Mutating a minibinder against the probable chemoreceptor glutamine deamidase CheD

The target, CheD from Alphaproteobacteria: MSEAVIAPRERMIHVGQGEHHVSDAEGVVMTTILGSCIAACIRDPGLGLGGMNHFLLPEGDGGMNEDEARRYGVNAMEILINSLLRAGARRDRLEAKLFGGGAMFDRLRNIGAENAAFAKRFLSAEGIPVVGGDTGGTLARRIRYRPTTGQAMQRLLTDADPSVFTAERKLATPPPAPSGDLELF

The starting binder, a 91-residue miniprotein: GHMSFAELLDAIEREFLRLGRPEQRARFEDFLMAMRAEARDFDADLRAARERGDPRKARSILRDQEEFKADAHEQAAEKFGVKVAWRPRKY

A model of the two together, with the target as the first chain:
């Protein structure tokens, strides 16, 4: 009979698109599901303090450009880093893992690769080493991340229907050619 | 009353459709999709433990699922203002 010791309760915290969370609480597991979006998991291993974000770069249109999309991604990353610093992290100890960036839609633009490339460049420019992760591929994935230890677990979703990632599909789909592209004199 | 994870998520969805703010719909759908994926994983893991004849693992999975349901419900309330009445089952 034997469960003589009750296992400590783990506390799940979902980190959805546009969200972030930081914690130093030992029972916390941060979870997310990713198609072409990126989760950055960043921690200070000296404090047992970490966090996760989840973001997708928006598409720049003709009047809004790649600089504005880049600024959105920079903002998502800076919010996570600043939350860690406010909680006591030292910038020079931060390390990261990156997940996501899948090529979710056959024959459409690979926004996952673009999101992954952005995240890697950002962290390199910030001097934050990427010490693990898994980006790319063609499958959605679920991530569980323990901020106190940096342990990350990934489960690839082999039967997930990519069309459930509606916002990502819209960004991957080329804009239709303008109908009524008729020139008037 | 007691609800399966899928039933709890269905109830949360119904309550969001009744009370939820339209500007939160995309975030709610992402949350709901993620929680439904977790529910399917619990079901698959439970099936695998039962097929291997491992009842201690099966009970551990059921207990973990009940804690996960509580966390999901709490976050639905915190993020979207959606609460439903339910009771966790003991295993």
């Amino acid at each position: 009979m034997s469960e003589a010791v009750i296992a400590p309760r783990e506390r799940m915290i979902h980190v959805g698109q546009g969200e972030h969370h930081v914690s130093d609480a030992e029972g916390v597991v941060m979870t997310t599901i990713l198609g072409s979006c990126i989760a950055a998991c960043i921690r200070d291993p000296g404090l047992g303090l970490g966090g996760m974000n989840h973001f997708l770069l928006p598409e720049g249109d003709g009047g809004m450009n790649e600089d504005e999309a880049r600024r959105y991604g920079v903002n998502a990353m800076e919010i996570l880093i600043n939350s860690l610093l406010r909680a006591g992290a030292r910038r020079d100890r931060l390390e990261a893992k990156l997940f996501g960036g899948g090529a979710m839609f056959d024959r459409l633009r690979n926004i996952g690769a673009e999101n992954a490339a952005f995240a890697k460049r950002f962290l390199s420019a910030e001097g934050i080493p990427v010490v693990g992760g898994d980006t790319g591929g063609t499958l959605a994935r679920r991530i569980r991340y323990r901020p106190t230890t940096g342990q990350a677990m990934q489960r690839l979703l082999t039967d997930a229907d990519p069309s459930v990632f509606t916002a990502e599909r819209k960004l991957a789909t080329p804009p239709p050619a303008p109908s009524g592209d008729l020139e008037l004199f | 009353g007691h609800m399966s994870f899928a039933e709890l998520l269905d109830a949360i969805e119904r309550e969001f459709l009744r009370l939820g703010r339209p500007e939160q719909r995309a975030r709610f759908e992402d949350f709901l999709m993620a929680m439904r994926a977790e529910a399917r994983d619990f079901d698959a893991d439970l099936r695998a433990a039962r097929e291997r004849g491992d009842p201690r693992k099966a009970r551990s999975i059921l207990r973990d699922q009940e804690e996960f349901k509580a966390d999901a419900h709490e976050q639905a309330a915190e993020k979207f203002g959606v609460k439903v009445a339910w009771r966790p089952r003991k295993y």

All structures and outcomes described here were predicted by computation, and none was measured in an experiment.

Design 1. For predicted binding to the target, D71→I was very harmful, and the starting binder remained the incumbent. On the binder's third helix, D71 had formed a salt bridge with target R9, rested against R11 and M12, and hydrogen-bonded to the M12 backbone. Isoleucine kept only the packing against M12. A hydrocarbon side chain can neither pair with a charge nor accept a hydrogen bond, which probably accounted for the loss.

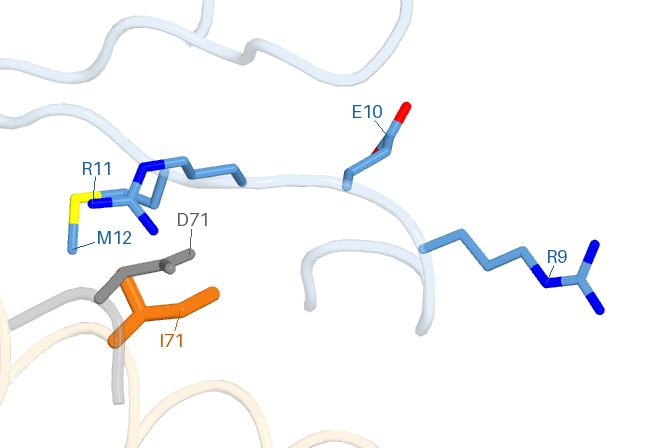
D71→I beside target R9, R11 and M12, with the old side chain in gray, the new one in orange and target residues in blue. Here and below, any dashes link polar atoms that lie close in one sampled model; some don't hold up in repeat predictions, and the text doesn't count them.

Design 2. D71→E + E74→D + K79→Y amounted to a large loss for modelled binding and was discarded. In the incumbent, binder E74 paired with target R11, while K79 paired with target E19 and hydrogen-bonded to the H14 backbone. The mutant could not be placed reliably on the target. Both acids had kept their charge but changed their reach, and tyrosine had removed a positive charge, so no single cause could be assigned.

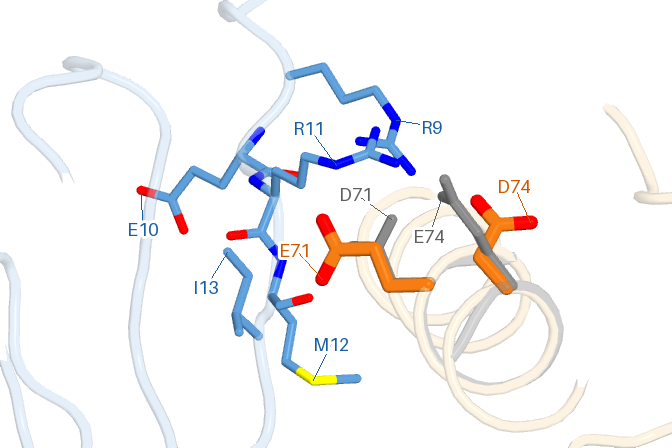
D71→E + E74→D near target R9, R11 and M12, with the variant laid onto the earlier design's pose.

Design 3. With F68→A, the binder was predicted to hold the target less firmly, so phenylalanine stayed. Its ring, on the third helix, had lain against target M12, which alanine hardly reached. New contacts from binder A34 to target H14 and from binder E38 to target M12 did not make up the difference. The site appeared to need a bulky side chain.

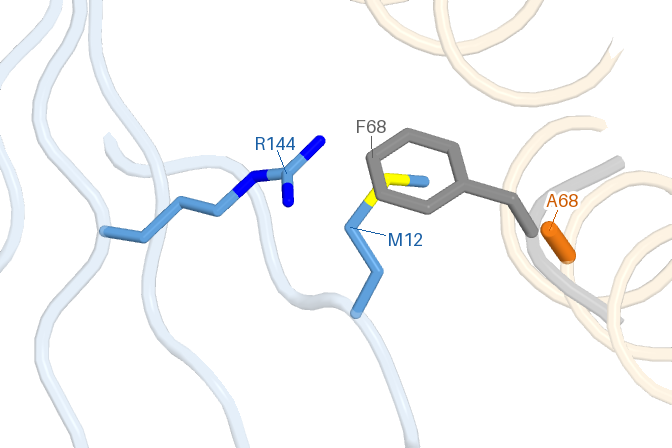
F68→A with target M12 and R144.

Design 4. Q75→A was predicted to disfavor complex formation strongly and was rejected. Binder Q75, also on the third helix, had hydrogen-bonded to the backbone of target M12 and H14 and leaned on I13 between them. With alanine, no dependable binding arrangement emerged. A glutamine amide can both donate and accept hydrogen bonds, and this one probably fixed the helix against the target strand.

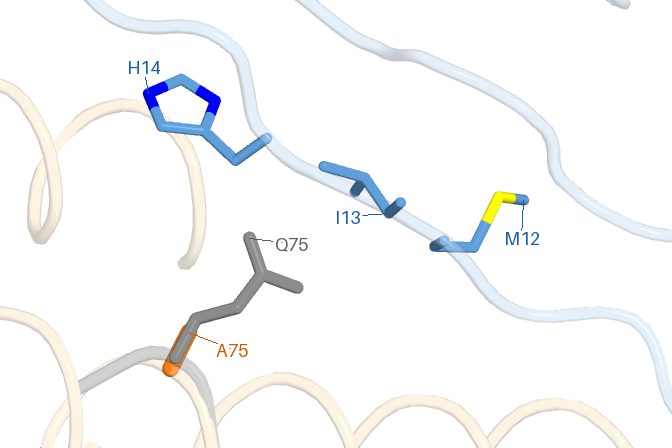
Q75→A alongside target M12, I13 and H14.

Design 5. In the model, D30→S + F68→H + D71→Y was severely harmful to binding, and the incumbent stood. Binder D30, on the second helix, had only grazed target H14, G16, Q17 and H54, whereas the other mutations replaced residues in direct contact with target M12. The position of the mutant on the target was too uncertain to interpret. Losing D71 was a plausible cause, given design 1, but was not tested separately here.

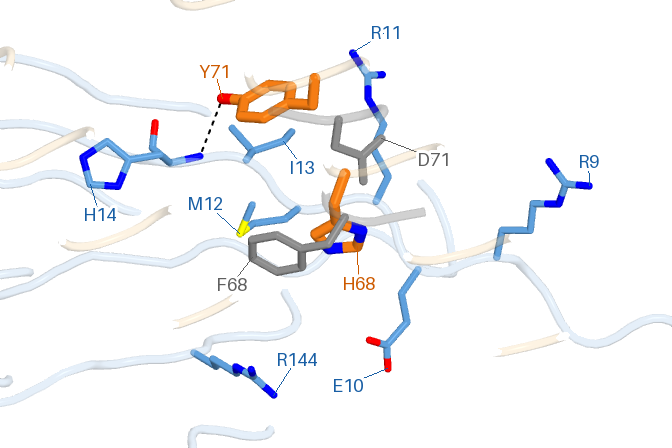
D71→Y + F68→H near target R9 through H14 and R144.

Design 6. D30→M came out as a gain for predicted binding, and this design became the incumbent. Where aspartate had made only glancing contacts, methionine settled against F165 on a target helix. A flexible, nonpolar side chain presumably suited that aromatic surface better than a short, charged one. Other contacts shifted too: binder R27 gained a hydrogen bond to the target Q17 backbone, A37 met target R142, and D71 now paired with target R11.

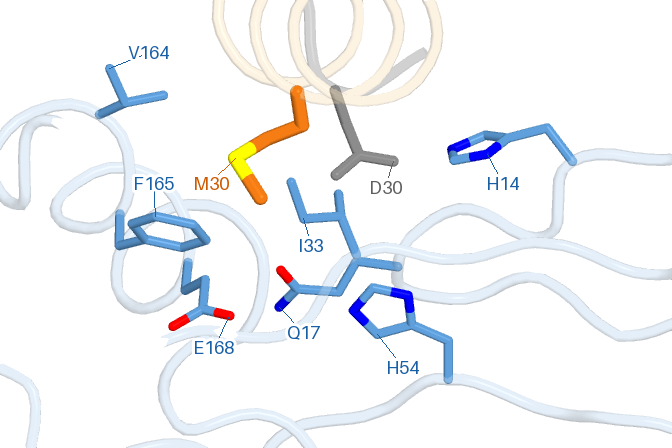
D30→M among target H14, Q17, H54, V164 and F165.

Design 7. With M35→Q, the modelled binder held the target far less firmly, and methionine was retained. On the second helix, M35 had nestled against target M12 and H14; glutamine touched only M12. The side chains are similar in length, so the likely trouble was a polar amide in a place that rewarded nonpolar packing.

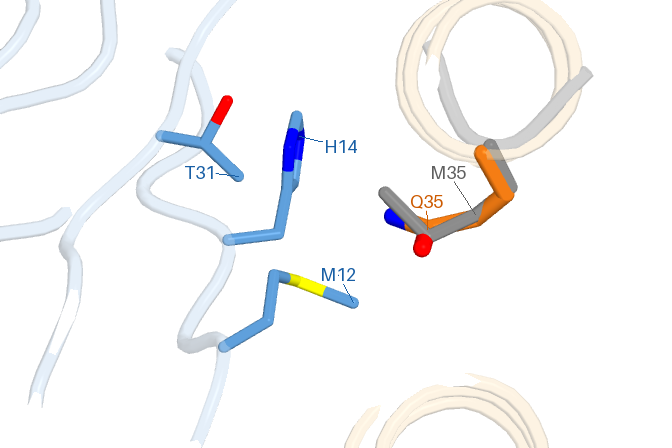
M35→Q facing target M12, H14 and T31.

Design 8. D71→F was expected to disfavor complex formation sharply and was not kept. In the incumbent, D71 paired with target R11 and still hydrogen-bonded to the M12 backbone. Phenylalanine could do neither, and the prediction found no convincing placement for the binder. As with isoleucine, added hydrophobic bulk seemed a poor substitute for a small polar side chain.

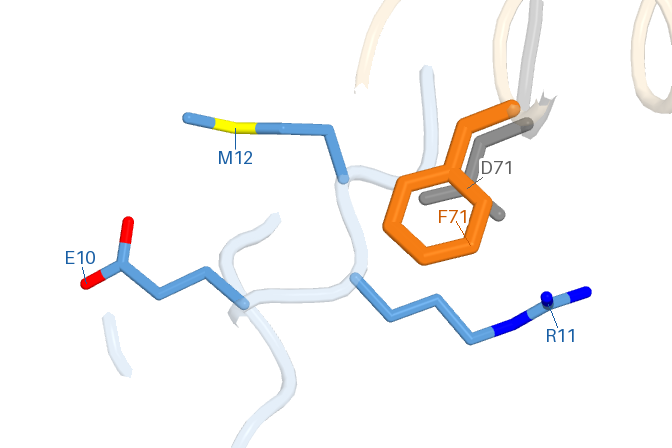
D71→F next to target E10, R11 and M12.

Design 9. For computed binding, M33→D + E38→A + D71→V was highly damaging, leaving the incumbent in place. Binder M33 had covered target I33, V164 and F165, and binder E38 had formed salt bridges with target R142 and R144. The mutations put a charge at a hydrophobic patch and removed acids that paired with arginines. No trustworthy complex resulted, and any of these changes could have contributed.

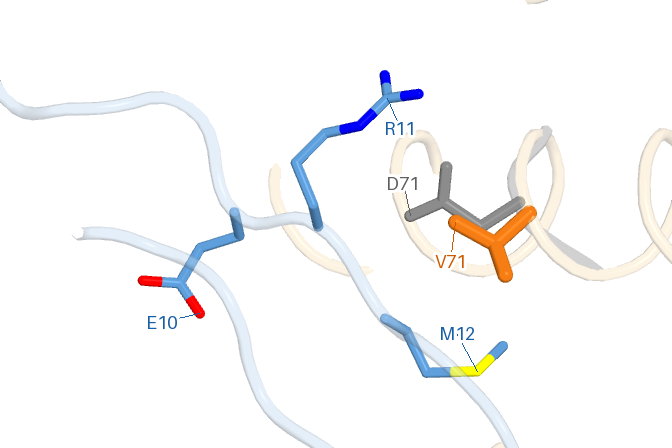
D71→V near target E10, R11 and M12, with the variant superimposed on the earlier design's pose.

Design 10. Q24→D + M33→L + E67→R registered as a gain for predicted binding, and all three mutations passed into the new incumbent. Binder position 24 made no lasting target contact before or after. Leucine kept the packing against target I33 and F165 but let go of V164. On the third helix, E67 had paired with target R9; arginine instead lay along R9, E10 and R11 and hydrogen-bonded to the E10 backbone. That broader contact may have outweighed the nearby positive charges and the loss of the salt bridge between binder D71 and target R11, although no mutation could be credited alone.

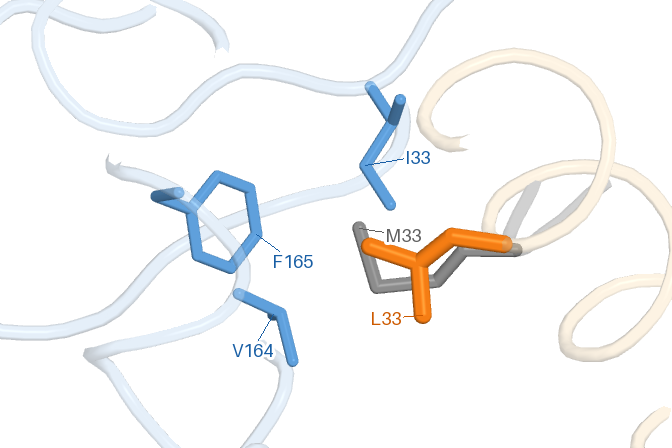
M33→L against target I33, V164 and F165.

Design 11. With E38→K, the binder was computed to grip the target much more weakly, so glutamate remained. The salt bridges from this second-helix position to target R142 and R144 vanished, and lysine brought a positive charge close to R144. Binder D41, R67 and F68 also lost some packing. Exchanging attraction for repulsion was the most likely explanation.

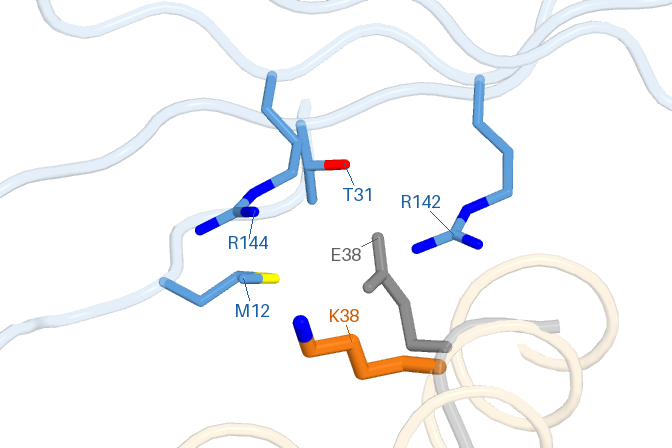
E38→K opposite target R142 and R144.

Design 12. R27→K + D71→Q + E74→D appeared in the prediction to disfavor complex formation greatly and was set aside. Binder K27 touched target L171 as arginine had. Q71 preserved the hydrogen bond to the target M12 backbone but lost the packing against R11 and M12, and the shorter D74 no longer paired with target R11. Keeping that backbone bond was thus not enough to sustain this combination.

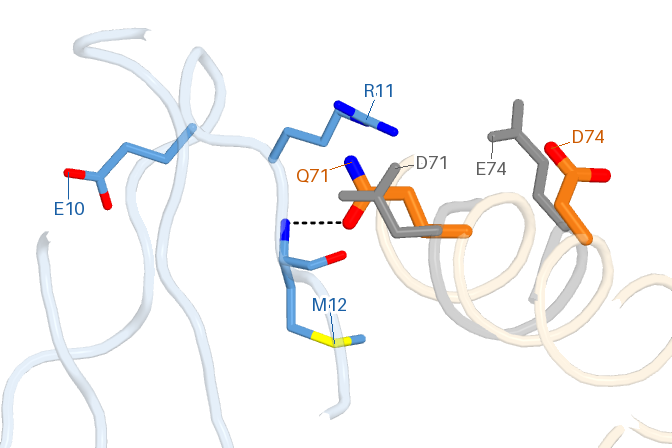
D71→Q + E74→D beside target E10, R11 and M12.

Design 13. For modelled binding, E38→A + D41→E + R67→K was harmful, and the incumbent was unchanged. Binder A38 touched target R142 but could form no salt bridges. Further along the second helix, D41 had paired with target R142 and R155, whereas glutamate kept only the R142 pairing. Binder K67 merely brushed target E10, giving up the extensive contact made by arginine. Each change weakened a local interaction, so the cost may have been shared.

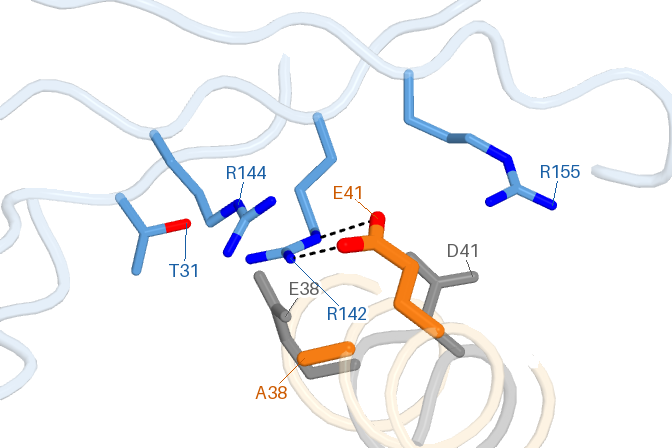
D41→E + E38→A with target R142, R144 and R155.

Design 14. D41→Q counted as a loss for predicted binding and was dropped. Glutamine hydrogen-bonded to target R155 and stayed packed against it, but the salt bridges to R142 and R155 were gone. Binder E38 gained a hydrogen bond to target T31, while A37 lost touch with R142. A neutral amide apparently served these arginines less well than a short acid.

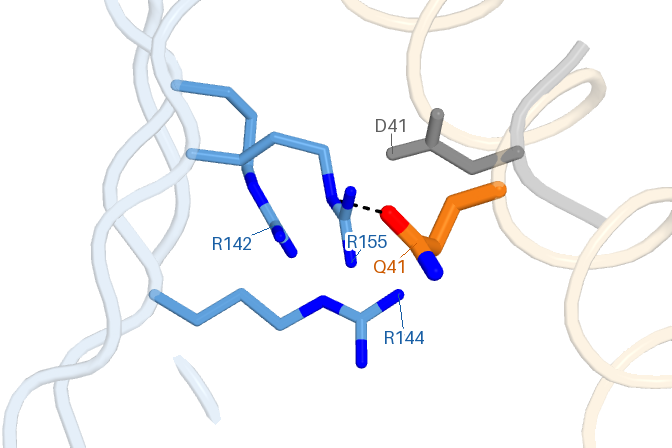
D41→Q near target R142, R144 and R155.

Design 15. With F68→W, the binder was predicted to hold the target more firmly, and the mutation was kept. In the incumbent, F68 lay against target M12, V29 and R144. Tryptophan preserved those contacts, extended to T31 and E10, and hydrogen-bonded to E10, although binder R67 lost its packing there. The larger ring and its NH donor probably filled the site better, consistent with the loss seen for alanine.

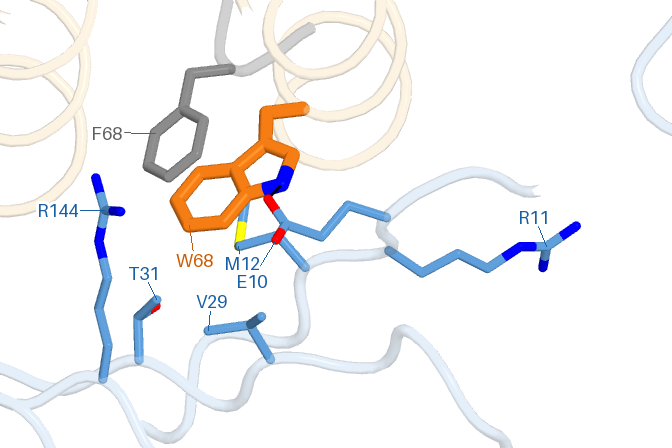
F68→W surrounded by target E10, M12, V29, T31 and R144.

Design 15 was the best overall. It carried Q24→D + D30→M + M33→L + E67→R + F68→W, had a confidently modelled interface, and was predicted to bind far better than the starting binder.

The final sequence: GHMSFAELLDAIEREFLRLGRPEDRARFEMFLLAMRAEARDFDADLRAARERGDPRKARSILRDQERWKADAHEQAAEKFGVKVAWRPRKY

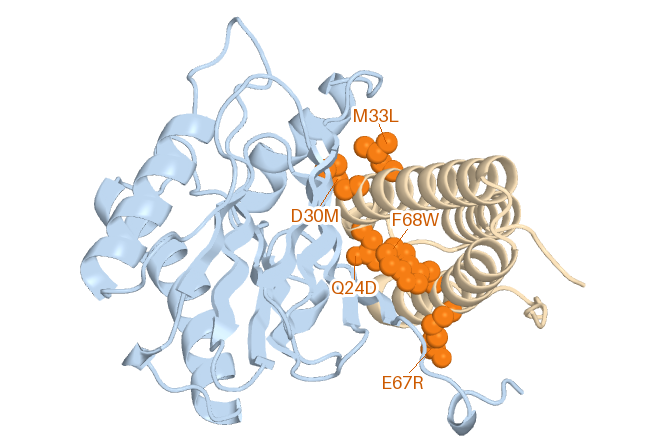
The whole final complex, with the target in pale blue, the binder in pale orange and side chains that differ from the start as orange spheres.

On the binder's second helix, the predictions favored nonpolar side chains for the target's hydrophobic surfaces: M30 and L33 at the patch formed by target F165 and I33, and M35 against target M12 and H14. They also favored acids, E38 and D41, opposite target R142, R144 and R155.

On the third helix, they favored a large aromatic residue at 68, with tryptophan the best tried, and polar partners for the backbone of target M12 and H14. D71 and Q75 supplied these, together with K79, which also paired with target E19 but was never mutated alone. R67 was accepted beside target R9 and R11 despite their like charge, though only as part of a combination.

The changes to avoid, by these predictions, were a polar amide at 35, a positive charge at 38, loss of the charge at 41, and truncation of 68 or 75. Every design that replaced D71, alone or with other mutations, fared far worse, so that aspartate was best left in place.